# Redesigning an antibody against a bacterial DUF3368 protein

The target is a bacterial DUF3368 domain-containing protein: MIVSNTSPIINLACIGRLDWLPMLYGEIVIPPAVFHEITVAAPNSPGAVEVRTAAWIRQYPVNNPPLVASLLLELDPGEAEAIACALEVKAKLLLIDERRGRLVAHRLGLSVTGLMGVLLLARKRGLIDSIRPSLDDLRRVAGFWISDALYRRVIEEAGE

The starting antibody Fv, numbered sequentially along each chain, is: VH: QVQLVQSGGGLVQPGGSLRVSCAASGFTLSDHRMDWVRQAPGKGFEWVGRSINILGEETTEYAASVRGRFTISRHTSEDLLYLELNTVKTEDTAVYFCARPGIRESIITLRNNGFGIWGQGTMVTVSS VL: DIQMTQSPSSVSASVGDRVIITCRASQGILDFLAWYQQKPGRAPRLLIYDADYLESGVPSRFSGRGSGTEFTLTINSLQPEDFATYYCQQDFEWPETFGGGTKVEIK

Here is the predicted structure of the unmutated complex.
């Protein structure tokens, strides 16, 4: 199983590709803070219905308040709980896009990837023939910020 | 050059204690997760435990087979990692390796990739 | 814990042979699989990580394949220095677990 933060879920839902997550990763675990960000704080946002109802999403209540409190000094609640959650369920992979969250998670022994990594894996597994349309949809439809340098690097890594 | 050089080990009686040391060079030990992995004679590998620095505080985890008997610690100013084996059993007989995870870093992925750096191994024999 | 099963336990081969080693996980581990080479009295050497990425300095005759539960290590043209024991390891969940090993011996 793997743990996900908010951004990968919302952005994939925005481009109609939330189904990639169970196809690539199977069960996805989210902490209460991520659940709240998707379903309560923005109840009409893409992905909110799926997070409430999908059998492949499991909510895990984090049970390490001292660690979460320490992480909150640098990170937002979703990031702090996602990192603590991953350590508790012994999942080594965390889906997270935020730079500070990625660096903190890695220092704690987790592997991290984000939305671009999900896209590259989907391409490698044959879920899509080319990554350019999905990259463009993330940029244009989801509004996910992708620098020109990152865009080129992702195309290059895909061999396109 | 990044390397791990081990010392210590030897013969110990059941119920006794022993320390294995691991010296890091070419990198700062306190900045990295460190693991202990063992290999019984003629057998495969078993993860023993890890030490991680979380926000200035060292956290350790152990395999169920050694929890409560083994202790991982560090001497930060000397770049030394220790494994203390206490209340040892004959099934603890193995070569003990310290290891650091490999890292694949890109602007897309930041992953720990198995064990990229290994010490040379230290034999611990538990025998009466 | 995730159990890793390797086969065969040993193989006798000649220089120039193609050798295939199989590793099966007791549950899906995505591509979080590493392969190691170990010679007697030595520490293991990381060959392949993330199922199919070669570690720096590893010859291209080594390749990895697989995802989910089934993985292979292939040595396309066996060299004298390749006679060793090979181990797979899952890096998907803690604790990390290893296969039982495959000894590649000279015929």
């Amino acid at each position: 199983m793997i743990v996900s933060n908010t951004s990968p879920i919302i952005n994939l839902a925005c481009i109609g590709r939330l189904d990639w997550l169970p196809m690539l990763y199977g069960e996805i675990v989210i902490p209460p803070a991520v659940f709240h960000e998707i379903t309560v704080a923005a109840p009409n946002s893409p992905g909110a219905v799926e997070v409430r109802t999908a059998a492949w999403i499991r909510q895990y209540p984090v049970n390490n308040p001292p660690l979460v409190a320490s992480l909150l000094l640098e990170l937002d609640p979703g990031e702090a709980e996602a990192i603590a959650c991953a350590l508790e369920v012994k999942a080594k992979l965390l889906l997270i896009d935020e730079r500070r969250g990625r660096l903190v998670a890695h220092r704690l022994g987790l592997s991290v990837t984000g939305l671009m990594g999900v896209l590259l894996l989907a391409r490698k597994r044959g879920l899509i023939d080319s990554i350019r349309p999905s990259l463009d949809d993330l940029r244009r439809v989801a509004g996910f910020w992708i620098s020109d340098a990152l865009y080129r690097r992702v195309i290059e890594e895909a061999g396109e | 050059q990044v390397q791990l050089v081990q010392s210590g080990g030897g013969l110990v009686q059941p119920g006794g204690s022993l320390r294995v040391s691991c010296a890091a060079s070419g990198f700062t030990l306190s900045d990295h997760r460190m693991d202990w992995v063992r290999q019984a004679p003629g057998k495969g590998f078993e993860w023993v435990g890890r030490s991680i620095n979380i926000l200035g505080e060292e956290t350790t985890e152990y395999a169920a087979s050694v929890r409560g008997r083994f202790t991982i610690s560090r001497h930060t100013s000397e770049d030394l990692l220790y494994l203390e084996l206490n209340t040892v059993k004959t099934e603890d007989t193995a070569v003990y390796f310290c290891a650091r995870p490999g890292i694949r870093e890109s602007i897309i992925t930041l992953r720990n990739n198995g064990f990229g750096i290994w010490g040379q191994g230290t034999m611990v024999t538990v025998s009466s | 814990d995730i159990q890793m099963t390797q086969s065969p336990s040993s193989v006798s081969a000649s220089v120039g042979d193609r050798v295939i080693i199989t590793c099966r996980a007791s549950q899906g581990i995505l591509d979080f699989l590493a392969w190691y080479q170990q010679k007697p009295g030595r520490a293991p050497r990381l060959l392949i990580y993330d199922a199919d990425y070669l570690e720096s300095g590893v010859p291209s005759r080594f390749s990895g394949r697989g995802s989910g539960t089934e993985f292979t290590l292939t040595i396309n043209s066996l060299q004298p220095e390749d006679f060793a024991t090979y181990y797979c390891q899952q890096d998907f969940e803690w604790p990390e677990t290893f296969g039982g090993g495959t000894k590649v011996e000279i015929k």

Every structure and outcome here is predicted, and none comes from a measurement.

Design 1. Light E96W puts tryptophan in CDR-L3, where glutamate forms a salt bridge with target K92. Computed binding goes down sharply, and the antibody can no longer be placed reliably. The bulky, neutral ring probably deprives the lysine of a charge partner. The starting antibody remains the parent, the best design so far.

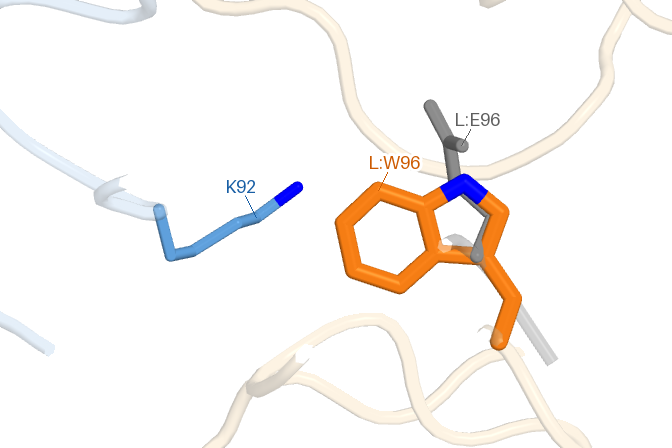
Light E96W beside target K92, with the old side chain gray, the new one orange and the target blue. Each close-up shows one of several predicted models, with close polar atoms joined by dashes; only those that persist from model to model count as bonds in the text.

Design 2. Heavy R33E reverses a positive CDR-H1 charge near target K92, while light F92Y alters a CDR-L3 residue that rests on target I2 and shares a backbone hydrogen bond with target K92. The predicted effect is strongly negative, and neither is kept. No dependable arrangement emerges, so although removing a repulsion looks sensible, its effect cannot be separated from that of the added hydroxyl.

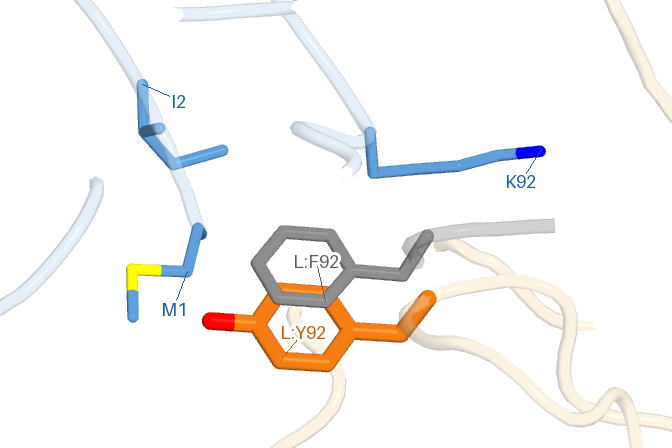
Light F92Y with target M1, I2 and K92.

Design 3. Heavy T109A trims a CDR-H3 residue that grazes target R102, V112 and T113, and light D31E lengthens a CDR-L1 residue just within reach of target R125. The modelled interface improves, making this the parent. Heavy A109 settles against target T113, light E31 forms a salt bridge with target R125, and heavy R33 no longer crowds target K92 with like charge. A closer fit and longer reach may both help, but neither is tested alone.

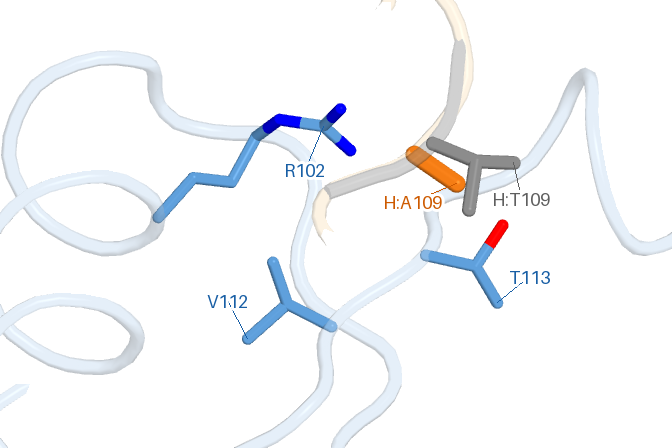
Heavy T109A among target R102, V112 and T113.

Design 4. Heavy I107K places lysine in CDR-H3, where isoleucine lies against target L150. Computed binding drops steeply, and the parent stands. The complex has no trustworthy geometry, but a positive charge plausibly fits poorly beside a leucine, with target R102 and R153 also nearby.

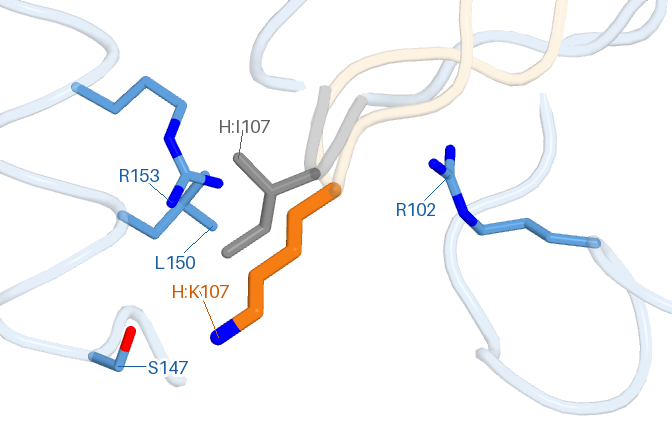
Heavy I107K with target R102, S147, L150 and R153.

Design 5. Heavy I54D changes a CDR-H2 contact with target L87, and light E31A removes the carboxylate paired with target R125. The modelled interface deteriorates severely, leaving the antibody's position uncertain, and both are discarded. A charge on a hydrophobic patch, a lost salt bridge or both could be responsible.

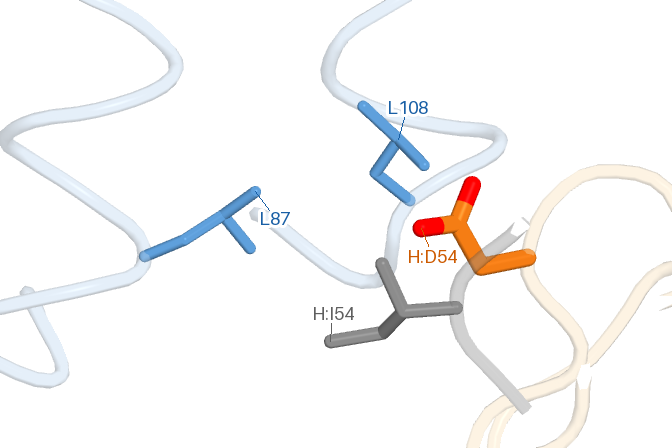
Heavy I54D near target L87 and L108.

Design 6. Heavy I54F enlarges that same contact with target L87, while light W94L shrinks the CDR-L3 side chain lying along target K90. The pair has a large negative predicted effect and is dropped. Without a credible complex to inspect, crowding by phenylalanine and loss of the broad tryptophan surface are both possible causes.

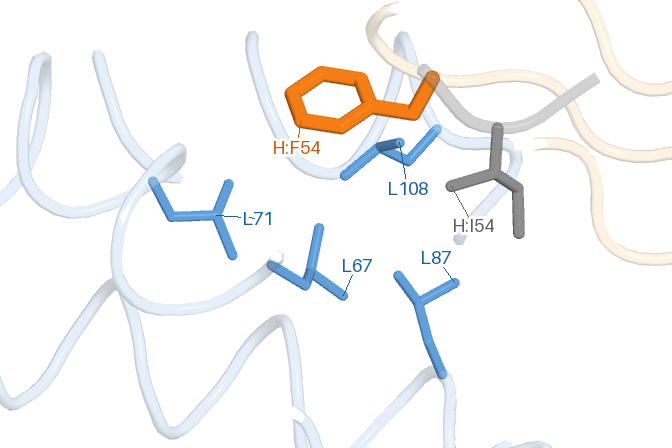
Heavy I54F with target L67, L71, L87 and L108.

Design 7. Light D91E extends a CDR-L3 aspartate that holds target K92 through a salt bridge and a backbone hydrogen bond. Computed binding goes up, and this design becomes the parent. Glutamate gives up the hydrogen bond but keeps the salt bridge and nestles against the lysine. Elsewhere, heavy I54 gains contact with target L108, and the heavy I107 backbone bonds to target R102. The extra methylene may preserve the charge pair while letting the antibody sit more comfortably.

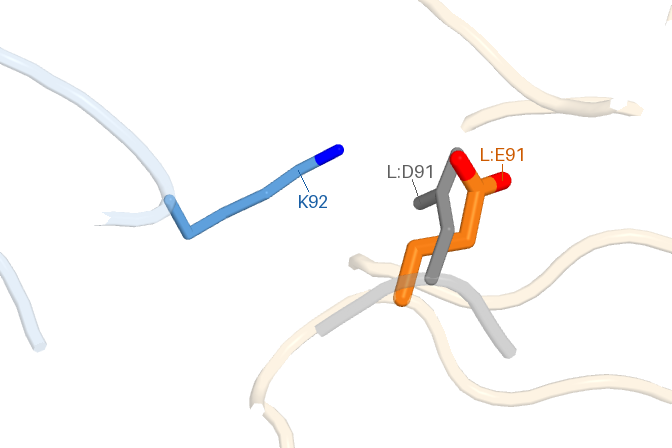
Light D91E next to target K92.

Design 8. Light Y53W enlarges a CDR-L2 tyrosine that brushes target K124. The predicted effect is negative, so tyrosine stays. Tryptophan only skims target E157, while heavy I108 loses its contact with that residue. The larger ring seems to disturb a neighbour and offer little in return.

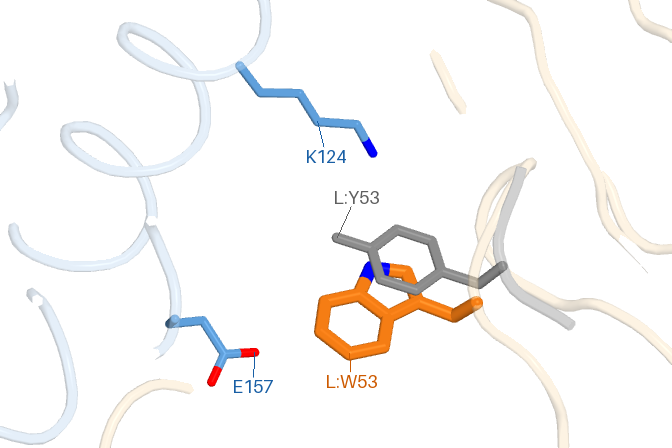
Light Y53W with target K124 and E157.

Design 9. Heavy N53S/I103R changes two marginal contacts, one from CDR-H2 to target L108 and one from CDR-H3 to target H106. Computed binding goes down, and the parent is retained. Serine has no lasting partner, although arginine now leans on target H106. These contacts do not explain the loss or show which substitution causes it.

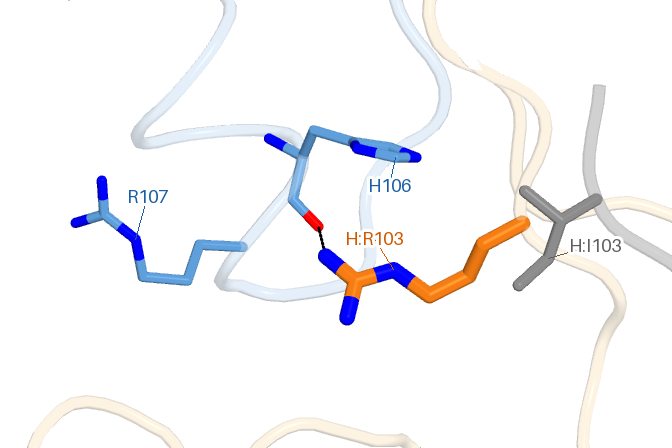
Heavy I103R near target H106 and R107.

Design 10. Heavy I108L reshapes a CDR-H3 residue seated among target M116, L120, V154 and E157, with its backbone bonded to target R102. Alongside it, light Y53F removes the hydroxyl from the ring grazing target K124. The modelled interface deteriorates, and neither goes forward. Leucine keeps the hydrophobic partners but loses target E157 and bonds to target G114 instead of R102, while phenylalanine meets target K124 more fully. Altered branching may shift the loop, though the missing hydroxyl could also matter.

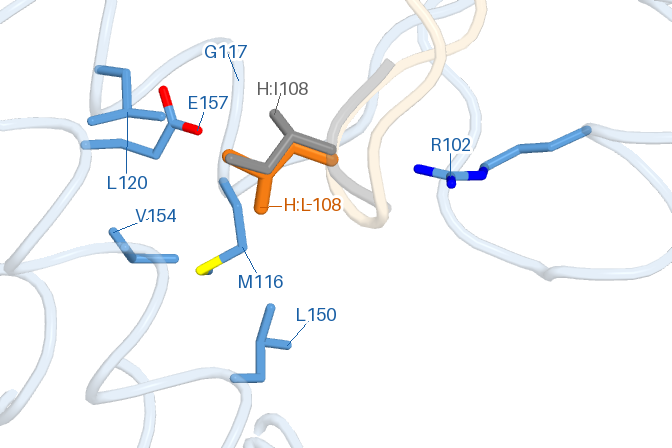
Heavy I108L amid target residues including R102, M116, L120, V154 and E157.

Design 11. Heavy L55S puts a small polar residue in CDR-H2, where leucine covers target L67 and L108. Computed binding falls a long way, so leucine is kept. Serine manages only a faint contact with target S70, suggesting that covering this hydrophobic patch matters a great deal.

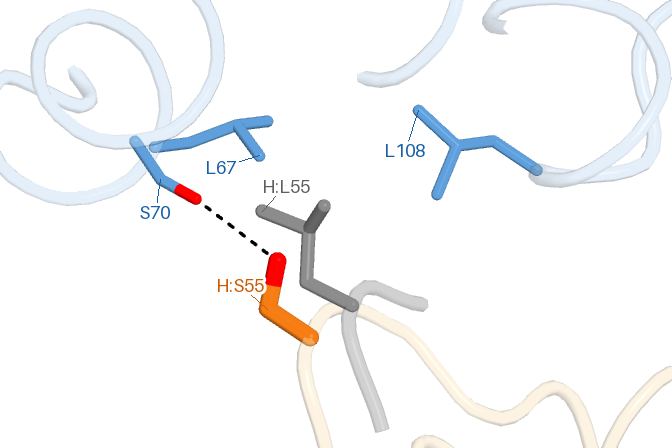
Heavy L55S with target L67, S70 and L108.

Design 12. Heavy L110F enlarges a CDR-H3 leucine that fits among target R102, L103, H106 and V112 and pairs with the backbone of the last. The modelled interface deteriorates, leaving the parent in place. Phenylalanine keeps all these contacts, but heavy I54 loses target L87. Accommodating the ring may nudge CDR-H2 out of position.

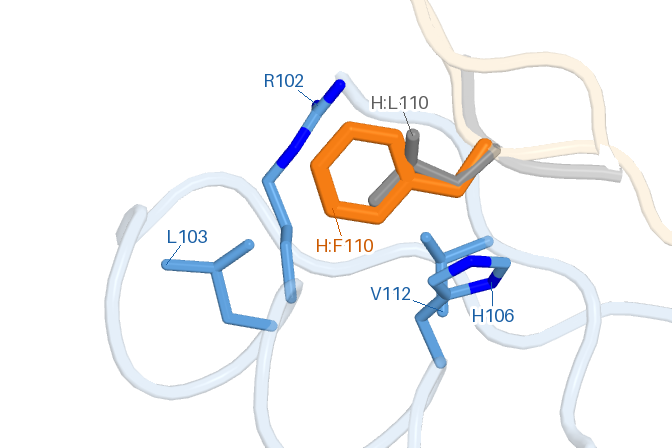
Heavy L110F among target R102, L103, H106 and V112.

Design 13. Heavy N53Y/L110K replaces the asparagine skimming target L108 and the leucine in that same pocket. The predicted effect is heavily negative, with no convincing placement of the antibody, and both are set aside. Burying lysine near target R102 is a likely cost, though the tyrosine may contribute.

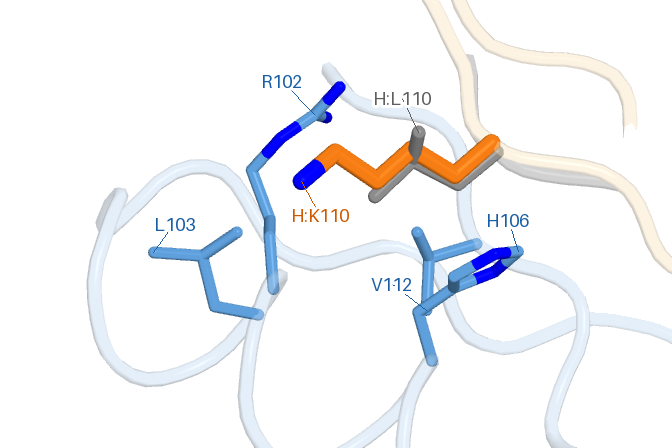
Heavy L110K with target R102, L103, H106 and V112.

Design 14. Light F92V shrinks a CDR-L3 phenylalanine that, in the current parent, only brushes target M1 and K92. Computed binding goes down, so phenylalanine remains. Valine makes the same faint contacts, which leaves the loss unexplained, although the ring might help shape its own loop.

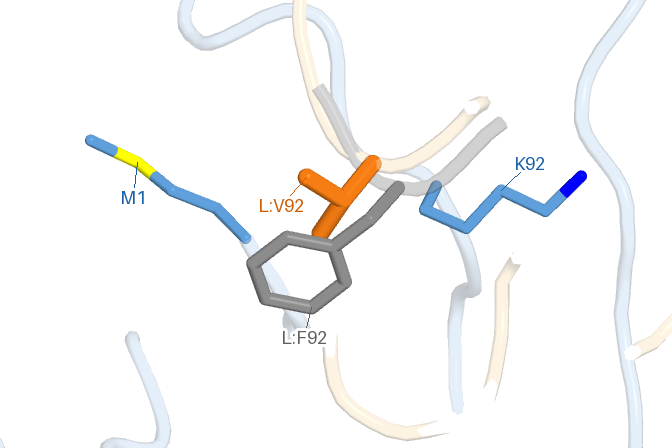
Light F92V beside target M1 and K92.

Design 15. Light E31Y swaps the glutamate paired with target R125 for an aromatic residue. Computed binding is essentially unchanged, and the parent keeps glutamate. Tyrosine lies against target Y25 and L121, light D52 picks up a salt bridge to target R125, and light Y53 closes on target K124. These gains apparently offset the lost pair.

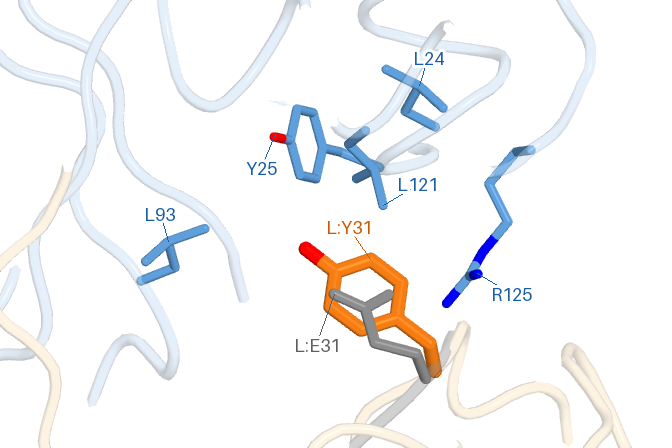
Light E31Y with target L24, Y25, L93, L121 and R125.

Design 16. Heavy R111L removes the charge from a CDR-H3 residue resting on target L93. The modelled interface improves greatly, and the substitution is kept. Leucine makes only glancing contact with target L93, H106, S111 and V112, while heavy E105 gains a hydrogen bond to target H106. The benefit may come less from new packing than from taking a positive charge off a hydrophobic spot on a surface rich in basic residues.

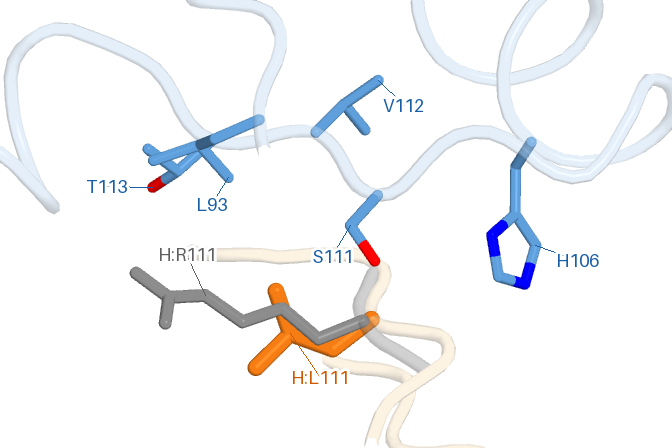
Heavy R111L with target L93, H106, S111, V112 and T113.

Design 16 is the best overall, combining heavy T109A/R111L with light D31E/D91E. Its interface is predicted with confidence, and its computed binding is far above that of the starting antibody.

Its sequence is: VH: QVQLVQSGGGLVQPGGSLRVSCAASGFTLSDHRMDWVRQAPGKGFEWVGRSINILGEETTEYAASVRGRFTISRHTSEDLLYLELNTVKTEDTAVYFCARPGIRESIIALLNNGFGIWGQGTMVTVSS VL: DIQMTQSPSSVSASVGDRVIITCRASQGILEFLAWYQQKPGRAPRLLIYDADYLESGVPSRFSGRGSGTEFTLTINSLQPEDFATYYCQQEFEWPETFGGGTKVEIK

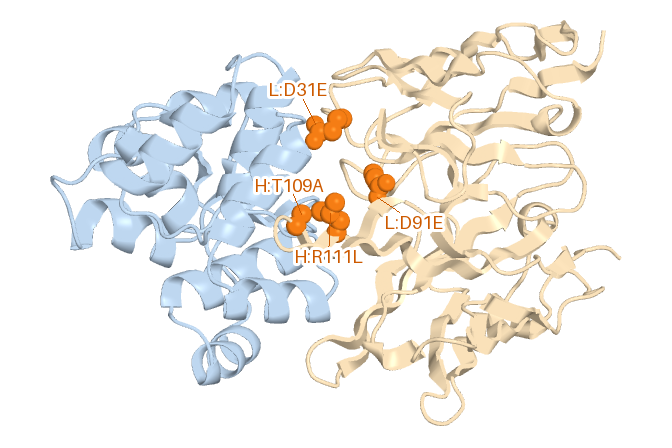
The whole final complex, with the target pale blue, the antibody pale orange and the side chains that differ from the start as orange spheres.

For this target, the predictions favor closely fitting aliphatic side chains on the heavy chain. In CDR-H3, heavy I107 meets target L150, heavy I108 covers target M116, L120 and V154, and heavy L110 sits by target L103, H106 and V112, all backed by main-chain hydrogen bonds. Heavy 111 does better as leucine than arginine, and alanine suits heavy 109, though it is only tested in a pair. In CDR-H2, heavy I54 and L55 cover target L67, L87 and L108.

On the light chain, the predictions favor acidic residues facing the target's positive charges: glutamates at light 91 and 96 around target K92, light D52 at target K124, and light E31 at target R125, though tyrosine serves about equally at light 31. They also support keeping light Y53 and F92 and, less certainly, light W94 against target K90.

The changes to avoid are those that put charged or small polar residues on the hydrophobic contacts, remove the acid at light 96, or add bulk at heavy 110 or light 53. Even a substitution that keeps all its own contacts can lower predicted binding, so the neighbouring loops always deserve a look.